The target was BamD, an outer membrane protein assembly factor from Bacteroidota, and the binder was an 82-residue miniprotein.

Target sequence: MKSRFLLILLLGAVMVSCSDYQNLLKSTDYELKWNKANEFYEQRKYQRVIELLEELQAIHKGTDRAEQTLFMLANSYFNRKDYITAEHYFDTYTKTYPRGTFTEECRFLSGRAAYLNSPDPRLTQDETYKAIRLLNVFLDYYPDSDRREEVTAMLEELQEKLAYKQLLNSRLYFNLGNYMGYNNYESCIVTANNALMDFPVSQYREELAFLVLKSRYVLATQSVPTLVVERYRATIDEYYAYINEFPDGKHLKEAENILKAAKKIIND

Starting binder: MNVEVLKKLMSAYLNGKISAEDVLMYMILALDNGDNKNPEELKQYIEAIEEIIERVKDPEELKLAKMALEEFQNALKKVESQ

Predicted complex (target, then binder):
């Protein structure tokens, strides 16, 4: 009996609150809407803030409220995990208010929103590149920020994601080999070497370097006579580059077998 | 994007010559490298990915296929909104 009564009272209170909010949305009392939007913002009711401030943004344009309205709207989208929309509003804020009250926070949150929206490494990485740009812009503006270590850690994670994607693309080209009449081993070499240049401090460097060695070797074994010496020499040079950087590497035995086979061909 | 290349990749996949992962990664790589302003070609990629989803048994390949489907659907939406 008492628990049923408490449940009925709680349901009744919820229904009245929803009705009051729907009436608020219909209202043309923009001062009331602004006051309620601030109240809901303090309560972390970000969806209600978004619904009110999307309307109020146009009304507040060119007024002394425009800056705070835009920040609250952007931050509410961020807290709702709508990172694409949050990125847009943070970017608008920093361009409109380059020395505003919230500009440092908006530059940080813009980069963090893009970081949080960075996809699986196997997918396209446009958002990852955007996150890297925005986080570097933050460090350029605020080199002594308390957030420097956090931003640096996000940048390192994103760089490793991009390195891993290039390893996956290099492996794809190697697996395709000569399929469909393309020379995918050459594409593997180009892709992996570009990754080695772009990511000098990646955990994936050995696997990339070994793919280059393997691809040069396979190309050499498939070469017409006029290219045999050139490609086997490139294979031997690649072996010494591999062993010089990775003297205790995971692929030493296979690399040595490649060297032996290549030397047999050109020293004969 | 080249529909003739897609047809060859799908044929190779269906004949067991390449994995679902290899086909899906090639499609995503083509999306990365291509000018994706042709909605009819994007729709054909989407249909191919849906066929892969119906056939694939490996849970990790299924996960990749679903992510690729969303990626191509988003690319189509972007092109059609221009």
């Amino acid at each position: 009996m008492k628990s049923r009564f408490l449940l009925i009272l709680l349901l009744g209170a919820v229904m009245v609150s929803c009705s009051d909010y729907q009436n608020l949305l219909k209202s043309t009392d923009y001062e009331l809407k602004w006051n309620k939007a601030n109240e809901f913002y303090e309560q972390r009711k970000y969806q209600r803030v978004i619904e009110l401030l999307e309307e109020l943004q146009a009304i507040h344009k060119g007024t002394d409220r425009a800056e705070q309205t835009l920040f609250m709207l952007a931050n509410s989208y961020f807290n709702r995990k709508d990172y694409i929309t949050a990125e847009h509003y943070f970017d608008t804020y920093t361009k409109t208010y380059p020395r505003g009250t919230f500009t440092e926070e908006c530059r940080f949150l813009s980069g963090r929103a893009a970081y949080l929206n960075s996809p699986d490494p196997r997918l396209t990485q446009d958002e990852t590149y955007k996150a890297i740009r925005l986080l570097n812009v933050f460090l350029d503006y605020y080199p002594d920020s308390d957030r420097r270590e956090e931003v640096t850690a996000m940048l390192e994670e994103l760089q490793e994601k991009l390195a891993y994607k290039q390893l996956l693309n290099s492996r794809l080209y190697f697996n395709l080999g000569n399929y469909m009449g393309y020379n995918n081993y050459e594409s593997c070499i180009v892709t992996a070497n570009n990754a080695l240049m772009d990511f000098p401090v990646s955990q994936y460097r050995e696997e990339l370097a070994f793919l280059v060695l393997k691809s040069r070797y396979v190309l050499a074994t498939q070469s017409v006579p006029t290219l045999v010496v050139e490609r086997y020499r490139a294979t031997i040079d690649e072996y010494y580059a591999y062993i010089n950087e990775f003297p205790d590497g995971k692929h030493l035995k296979e690399a040595e077998n490649i060297l032996k086979a290549a030397k047999k061909i050109i020293n004969d | 994007m080249n529909v003739e290349v897609l047809k060859k990749l799908m044929s190779a996949y269906l004949n067991g010559k390449i994995s679902a992962e290899d086909v899906l990664m090639y499609m995503i790589l083509a999306l990365d490298n291509g000018d994706n302003k042709n909605p009819e070609e994007l729709k054909q990629y989407i249909e191919a990915i849906e066929e892969i989803i119906e056939r694939v048994k490996d849970p990790e390949e299924l996960k990749l296929a679903k992510m690729a489907l969303e990626e191509f659907q988003n690319a189509l939406k972007k092109v059609e909104s221009q």

The site on BamD combined a loop (P119, D120, R122, L123, T124), a helical face (K165, L168, N169, L172, Y173, N175, L176) and the loop beyond it (Y179, M180, Y182). All structures and effects on binding were computed, not measured. Each round was compared with the parent sequence, the best design up to that point.

## Round 1: I28Q

Binder I28, in helix 2, lay against target R122 and L123. With glutamine there, predicted affinity held steady. Q28 kept L123 and hydrogen-bonded to T124, perhaps offsetting the lost R122 contact. The parent sequence stayed.

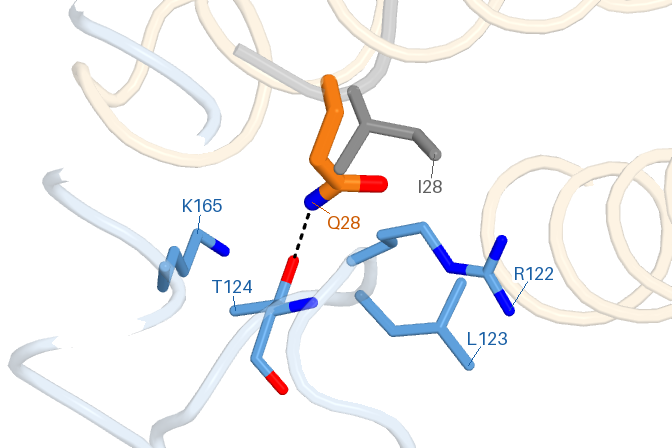
I28Q near target R122, L123, T124 and K165, with the old side chain gray, the new one orange and the target blue. These views use one predicted model apiece and draw its polar contacts as dashes; the text goes by what most predictions agree on, which may be fewer bonds.

## Round 2: D32N and A68L

Binder D32, in helix 2, touched target T124 and formed a salt bridge with K165, while A68, in helix 4, grazed L123. The modelled interaction got much weaker. N32 lost the bridge, L68 gained nothing, and helix 2 lost packing against L123, Y173 and L176. The missing charge may have contributed, though neither substitution was tested alone.

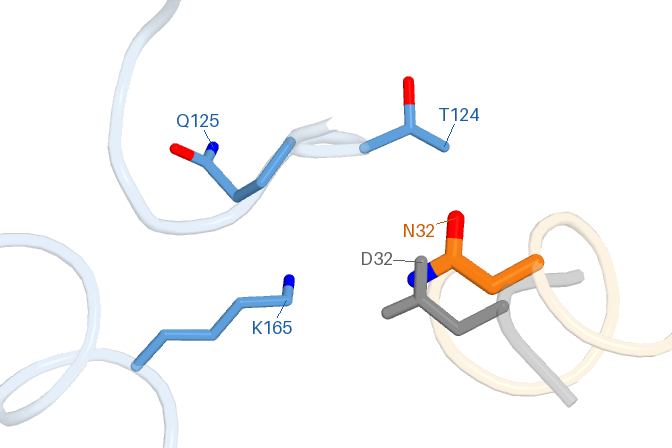
D32N beside target T124, Q125 and K165.

## Round 3: D22S and D32N

D32N returned, paired with serine at binder D22, a helix 2 residue resting on target L172. Predicted affinity fell. S22 hardly reached L172, and N32 again lacked the K165 bridge, a plausible cost common to both rounds.

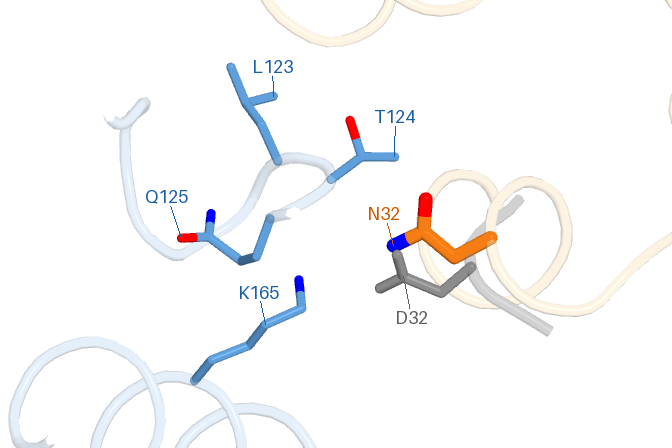
D32N with target L123, T124, Q125 and K165.

## Round 4: D32E and M67F

This round lengthened the binder's acidic partner for K165 and replaced M67, which contacted target D120 and L123 from helix 4. The result was a weaker modelled interaction. E32 preserved the salt bridge, and F67 touched only L123. Keeping the charge was not enough; the longer acid or the rigid ring may have fitted poorly.

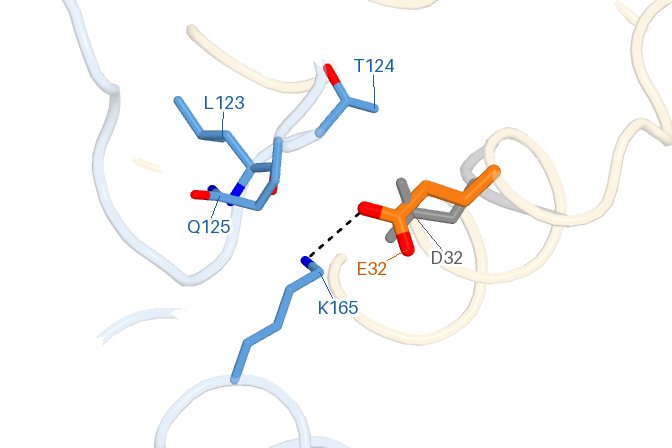
D32E near target L123, T124, Q125 and K165.

## Round 5: L9K

Binder L9, in helix 1, sat against target M180. Lysine made predicted affinity fall sharply. K9 only brushed L176, Y179 and M180, and its neighbours V5 and K8 lost contacts too. A charge probably suited this largely nonpolar patch badly.

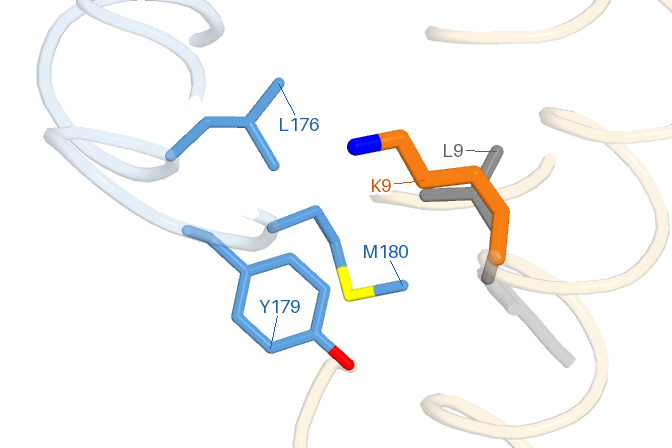
L9K among target L176, Y179 and M180.

## Round 6: D32H and L64D

Here the binder's K165 partner changed along with L64, which leaned on target R122 from helix 4. The modelled interaction got far weaker. No reliable arrangement of the complex emerged, so contacts could not explain the result.

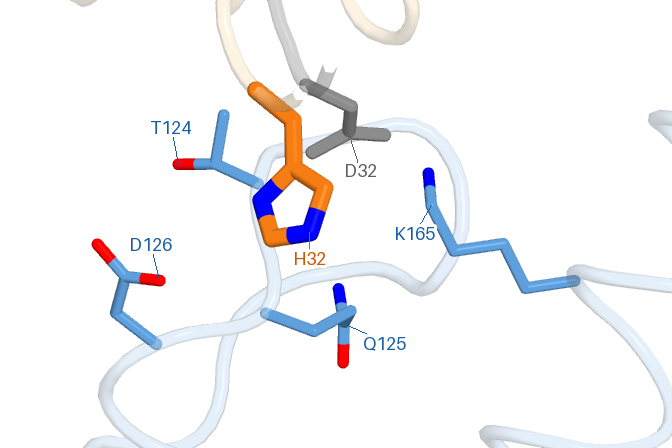
D32H with target T124, Q125, D126 and K165.

## Round 7: V5I

Binder V5, in helix 1, touched target M180. Isoleucine left predicted affinity essentially unchanged. I5 also reached Y182, but that extra packing apparently mattered little, and valine remained.

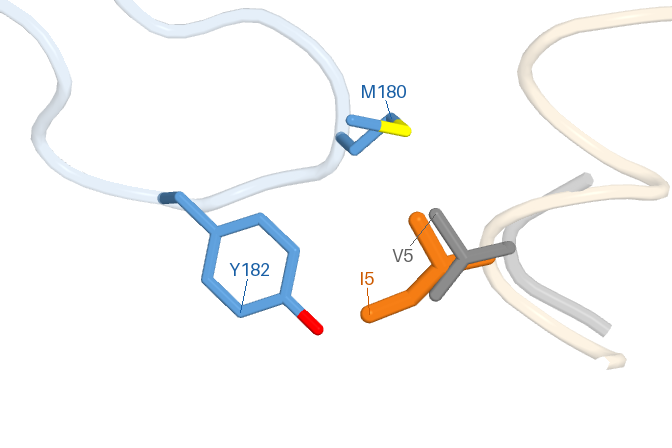
V5I beside target M180 and Y182.

## Round 8: Y26K and E71R

Binder Y26, in helix 2, covered target L172 and L176, while E71, in helix 4, hydrogen-bonded to T124. Predicted affinity fell steeply, and the binder's placement became uncertain. Lysine would be an awkward partner for two leucines, and arginine might have crowded T124, but either explanation was conjecture.

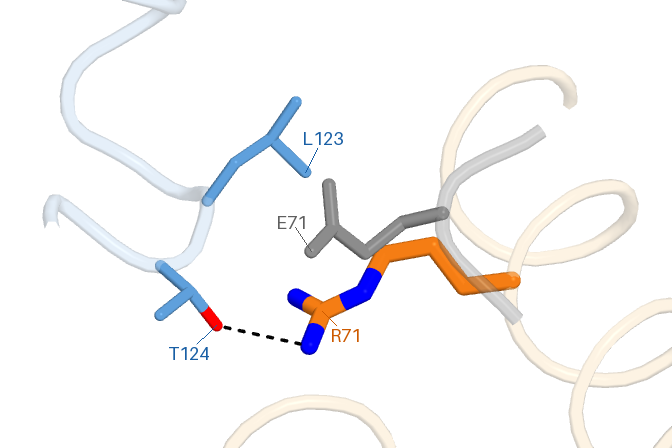
E71R near target L123 and T124.

## Round 9: M25H and L64V

Binder M25, in helix 2, spanned target R122, L168 and L172, and L64 also met R122. The modelled interaction was about as strong as before. H25 retained both leucines and hydrogen-bonded to N169, possibly compensating as both positions drew back from R122. Neither substitution was kept.

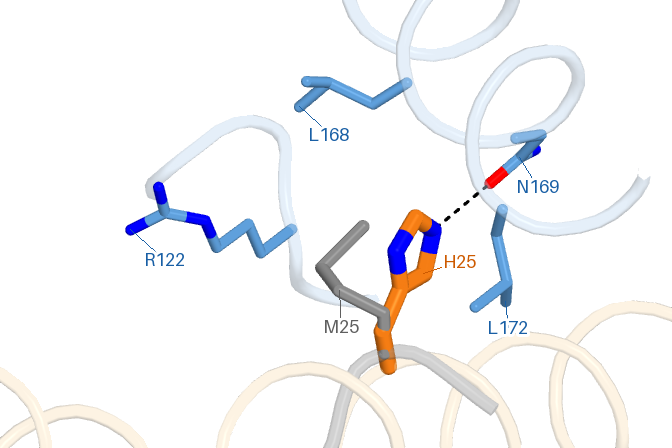
M25H among target R122, L168, N169 and L172.

## Round 10: L9E and M25K

These substitutions changed the binder's leucine on target M180 and its methionine across R122, L168 and L172. A large fall in predicted affinity followed, with no dependable binding arrangement. Both put charges against nonpolar surface, a likely problem that echoed L9K.

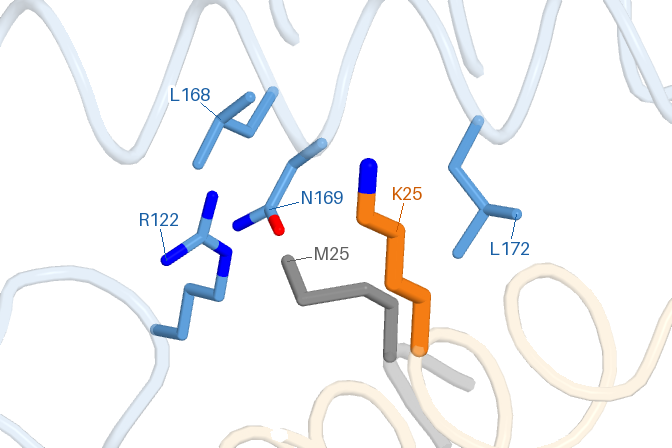
M25K with target R122, L168, N169 and L172.

## Round 11: M25E and Y26V

Binder M25 and Y26 together covered target R122, L168, L172 and L176. Replacing both made the modelled interaction weaker. V26 still reached its two leucines, but E25 kept only L172 and formed no bridge to R122. Position 25 seemed to prefer an uncharged side chain, although the smaller valine could also have contributed.

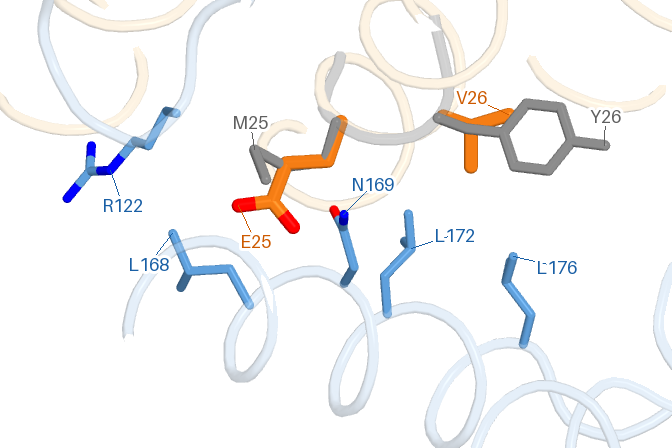
M25E and Y26V facing target R122, L168, N169, L172 and L176.

## Round 12: K8G and A12D

In binder helix 1, K8 touched target M180 and made a backbone hydrogen bond to Y179, against which A12 rested. Predicted affinity rose. G8 kept the backbone bond, while D12 and the backbone of L9 added hydrogen bonds to Y179. Helix 1 gave up its M180 packing, so the closer engagement of the tyrosine probably outweighed that loss. The pair entered the parent sequence together.

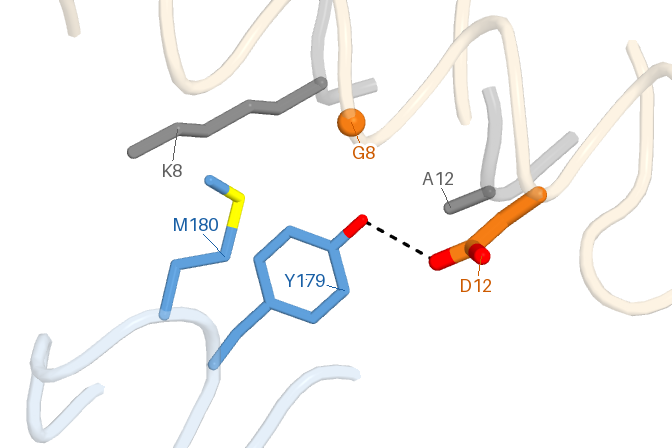
K8G and A12D beside target Y179 and M180.

## Round 13: Y26W and N36D

Binder Y26 lay on target L172 and L176, whereas N36, in a loop, had no lasting target contact. Predicted affinity barely moved. W26 only skimmed the leucines and D36 stayed clear of the target, suggesting that a larger ring offered little. Both were dropped.

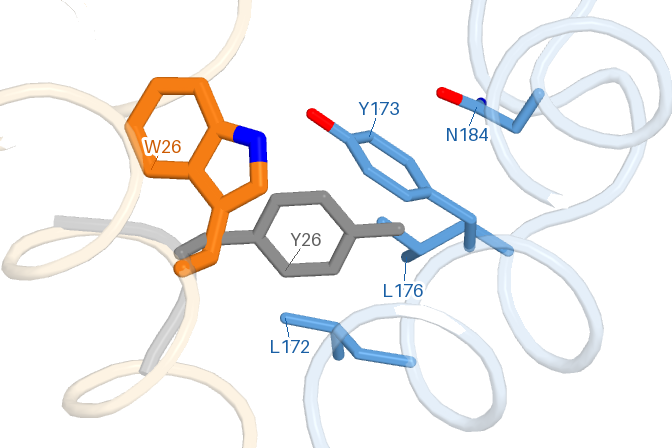
Y26W near target L172, Y173, L176 and N184.

## Round 14: M67H

Binder M67 contacted target D120 and L123. With histidine, the modelled interaction was much the same. H67 retained only L123, so the D120 contact looked dispensable. Methionine stayed.

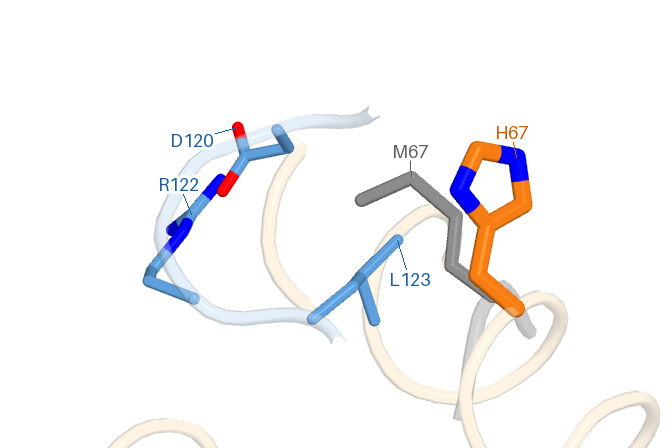
M67H with target D120, R122 and L123.

## Round 15: E71T

In the current parent sequence, E71 touched target L123 and T124 and hydrogen-bonded to both the backbone and side chain of T124. Threonine brought no clear change in predicted affinity and was not adopted. T71 merely rested on T124; perhaps shedding the charge balanced losing the bonds.

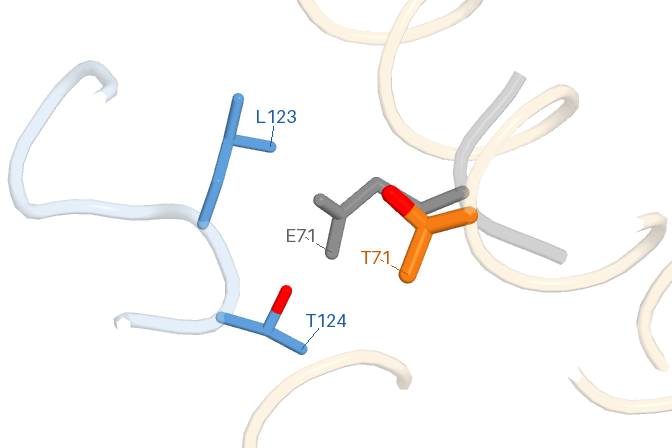
E71T beside target L123 and T124.

## Round 16: E71Q

The same binder glutamate, with its hydrogen bonds to target T124, now became glutamine. The modelled interaction got stronger. Q71 preserved those bonds and the packing, while I28 gained contact with T124 and L64 with L123. A neutral amide probably costs less to withdraw from water than a carboxylate while offering the same reach. E71Q joined the parent sequence.

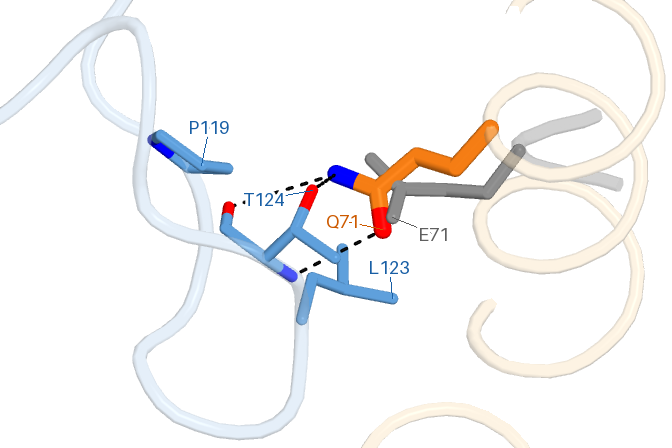
E71Q near target P119, L123 and T124.

## Round 17: D22F and I28V

By now binder D22 scarcely touched target L172, and I28 sat against L123 and T124. Predicted affinity rose with this pair. F22 spread across L172, N175 and L176, as M25 and Y26 relinquished L172, and V28 kept both contacts. An aromatic ring on that leucine-rich surface was the likelier cause, though it was never isolated. Both substitutions were carried forward.

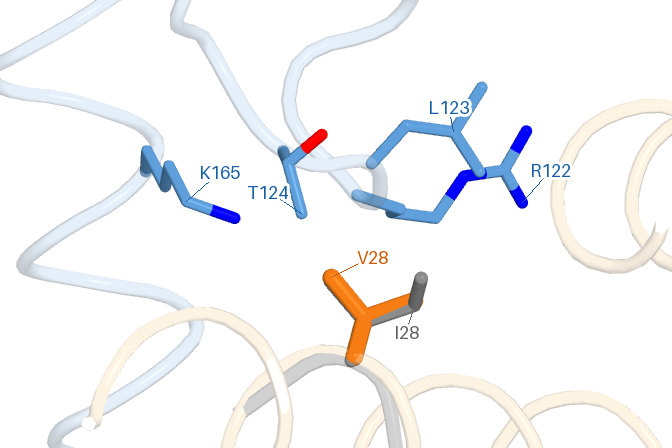
I28V with target R122, L123, T124 and K165.

## The resulting design

The best design combined K8G, A12D, D22F, I28V and E71Q. Its predicted affinity was far above that of the starting binder, and its interface was modelled with confidence.

Final binder: MNVEVLKGLMSDYLNGKISAEFVLMYMVLALDNGDNKNPEELKQYIEAIEEIIERVKDPEELKLAKMALEQFQNALKKVESQ

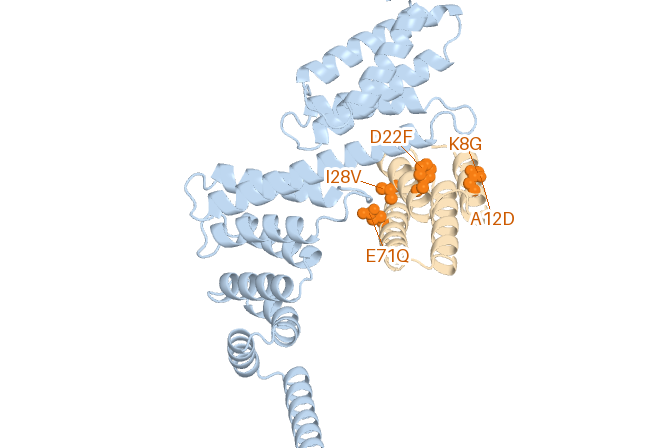
The final complex, with the target pale blue, the binder pale orange and side chains that differ from the start as orange spheres.

## What BamD asked of a binder

The predictions favored hydrogen bonds to target Y179 from binder helix 1, supplied by D12 and the backbone at G8 and L9, with a nonpolar side chain at position 9. Against the target's helical face, they favored hydrophobic coverage of L168, L172, Y173 and L176 by binder F22, M25, Y26 and L29, with histidine tolerated at 25. At the target's L123 and T124, they favored neutral glutamine at binder position 71, supported by V28, L64 and M67. The salt bridges in the final model joined binder D32 to target K165 and binder E21, never varied, to R122.

The predictions argued against a charge at binder position 9. Charges at 25, 26 or 64, arginine at 71 and replacements for D32 also looked best avoided, though each was tested only alongside another substitution.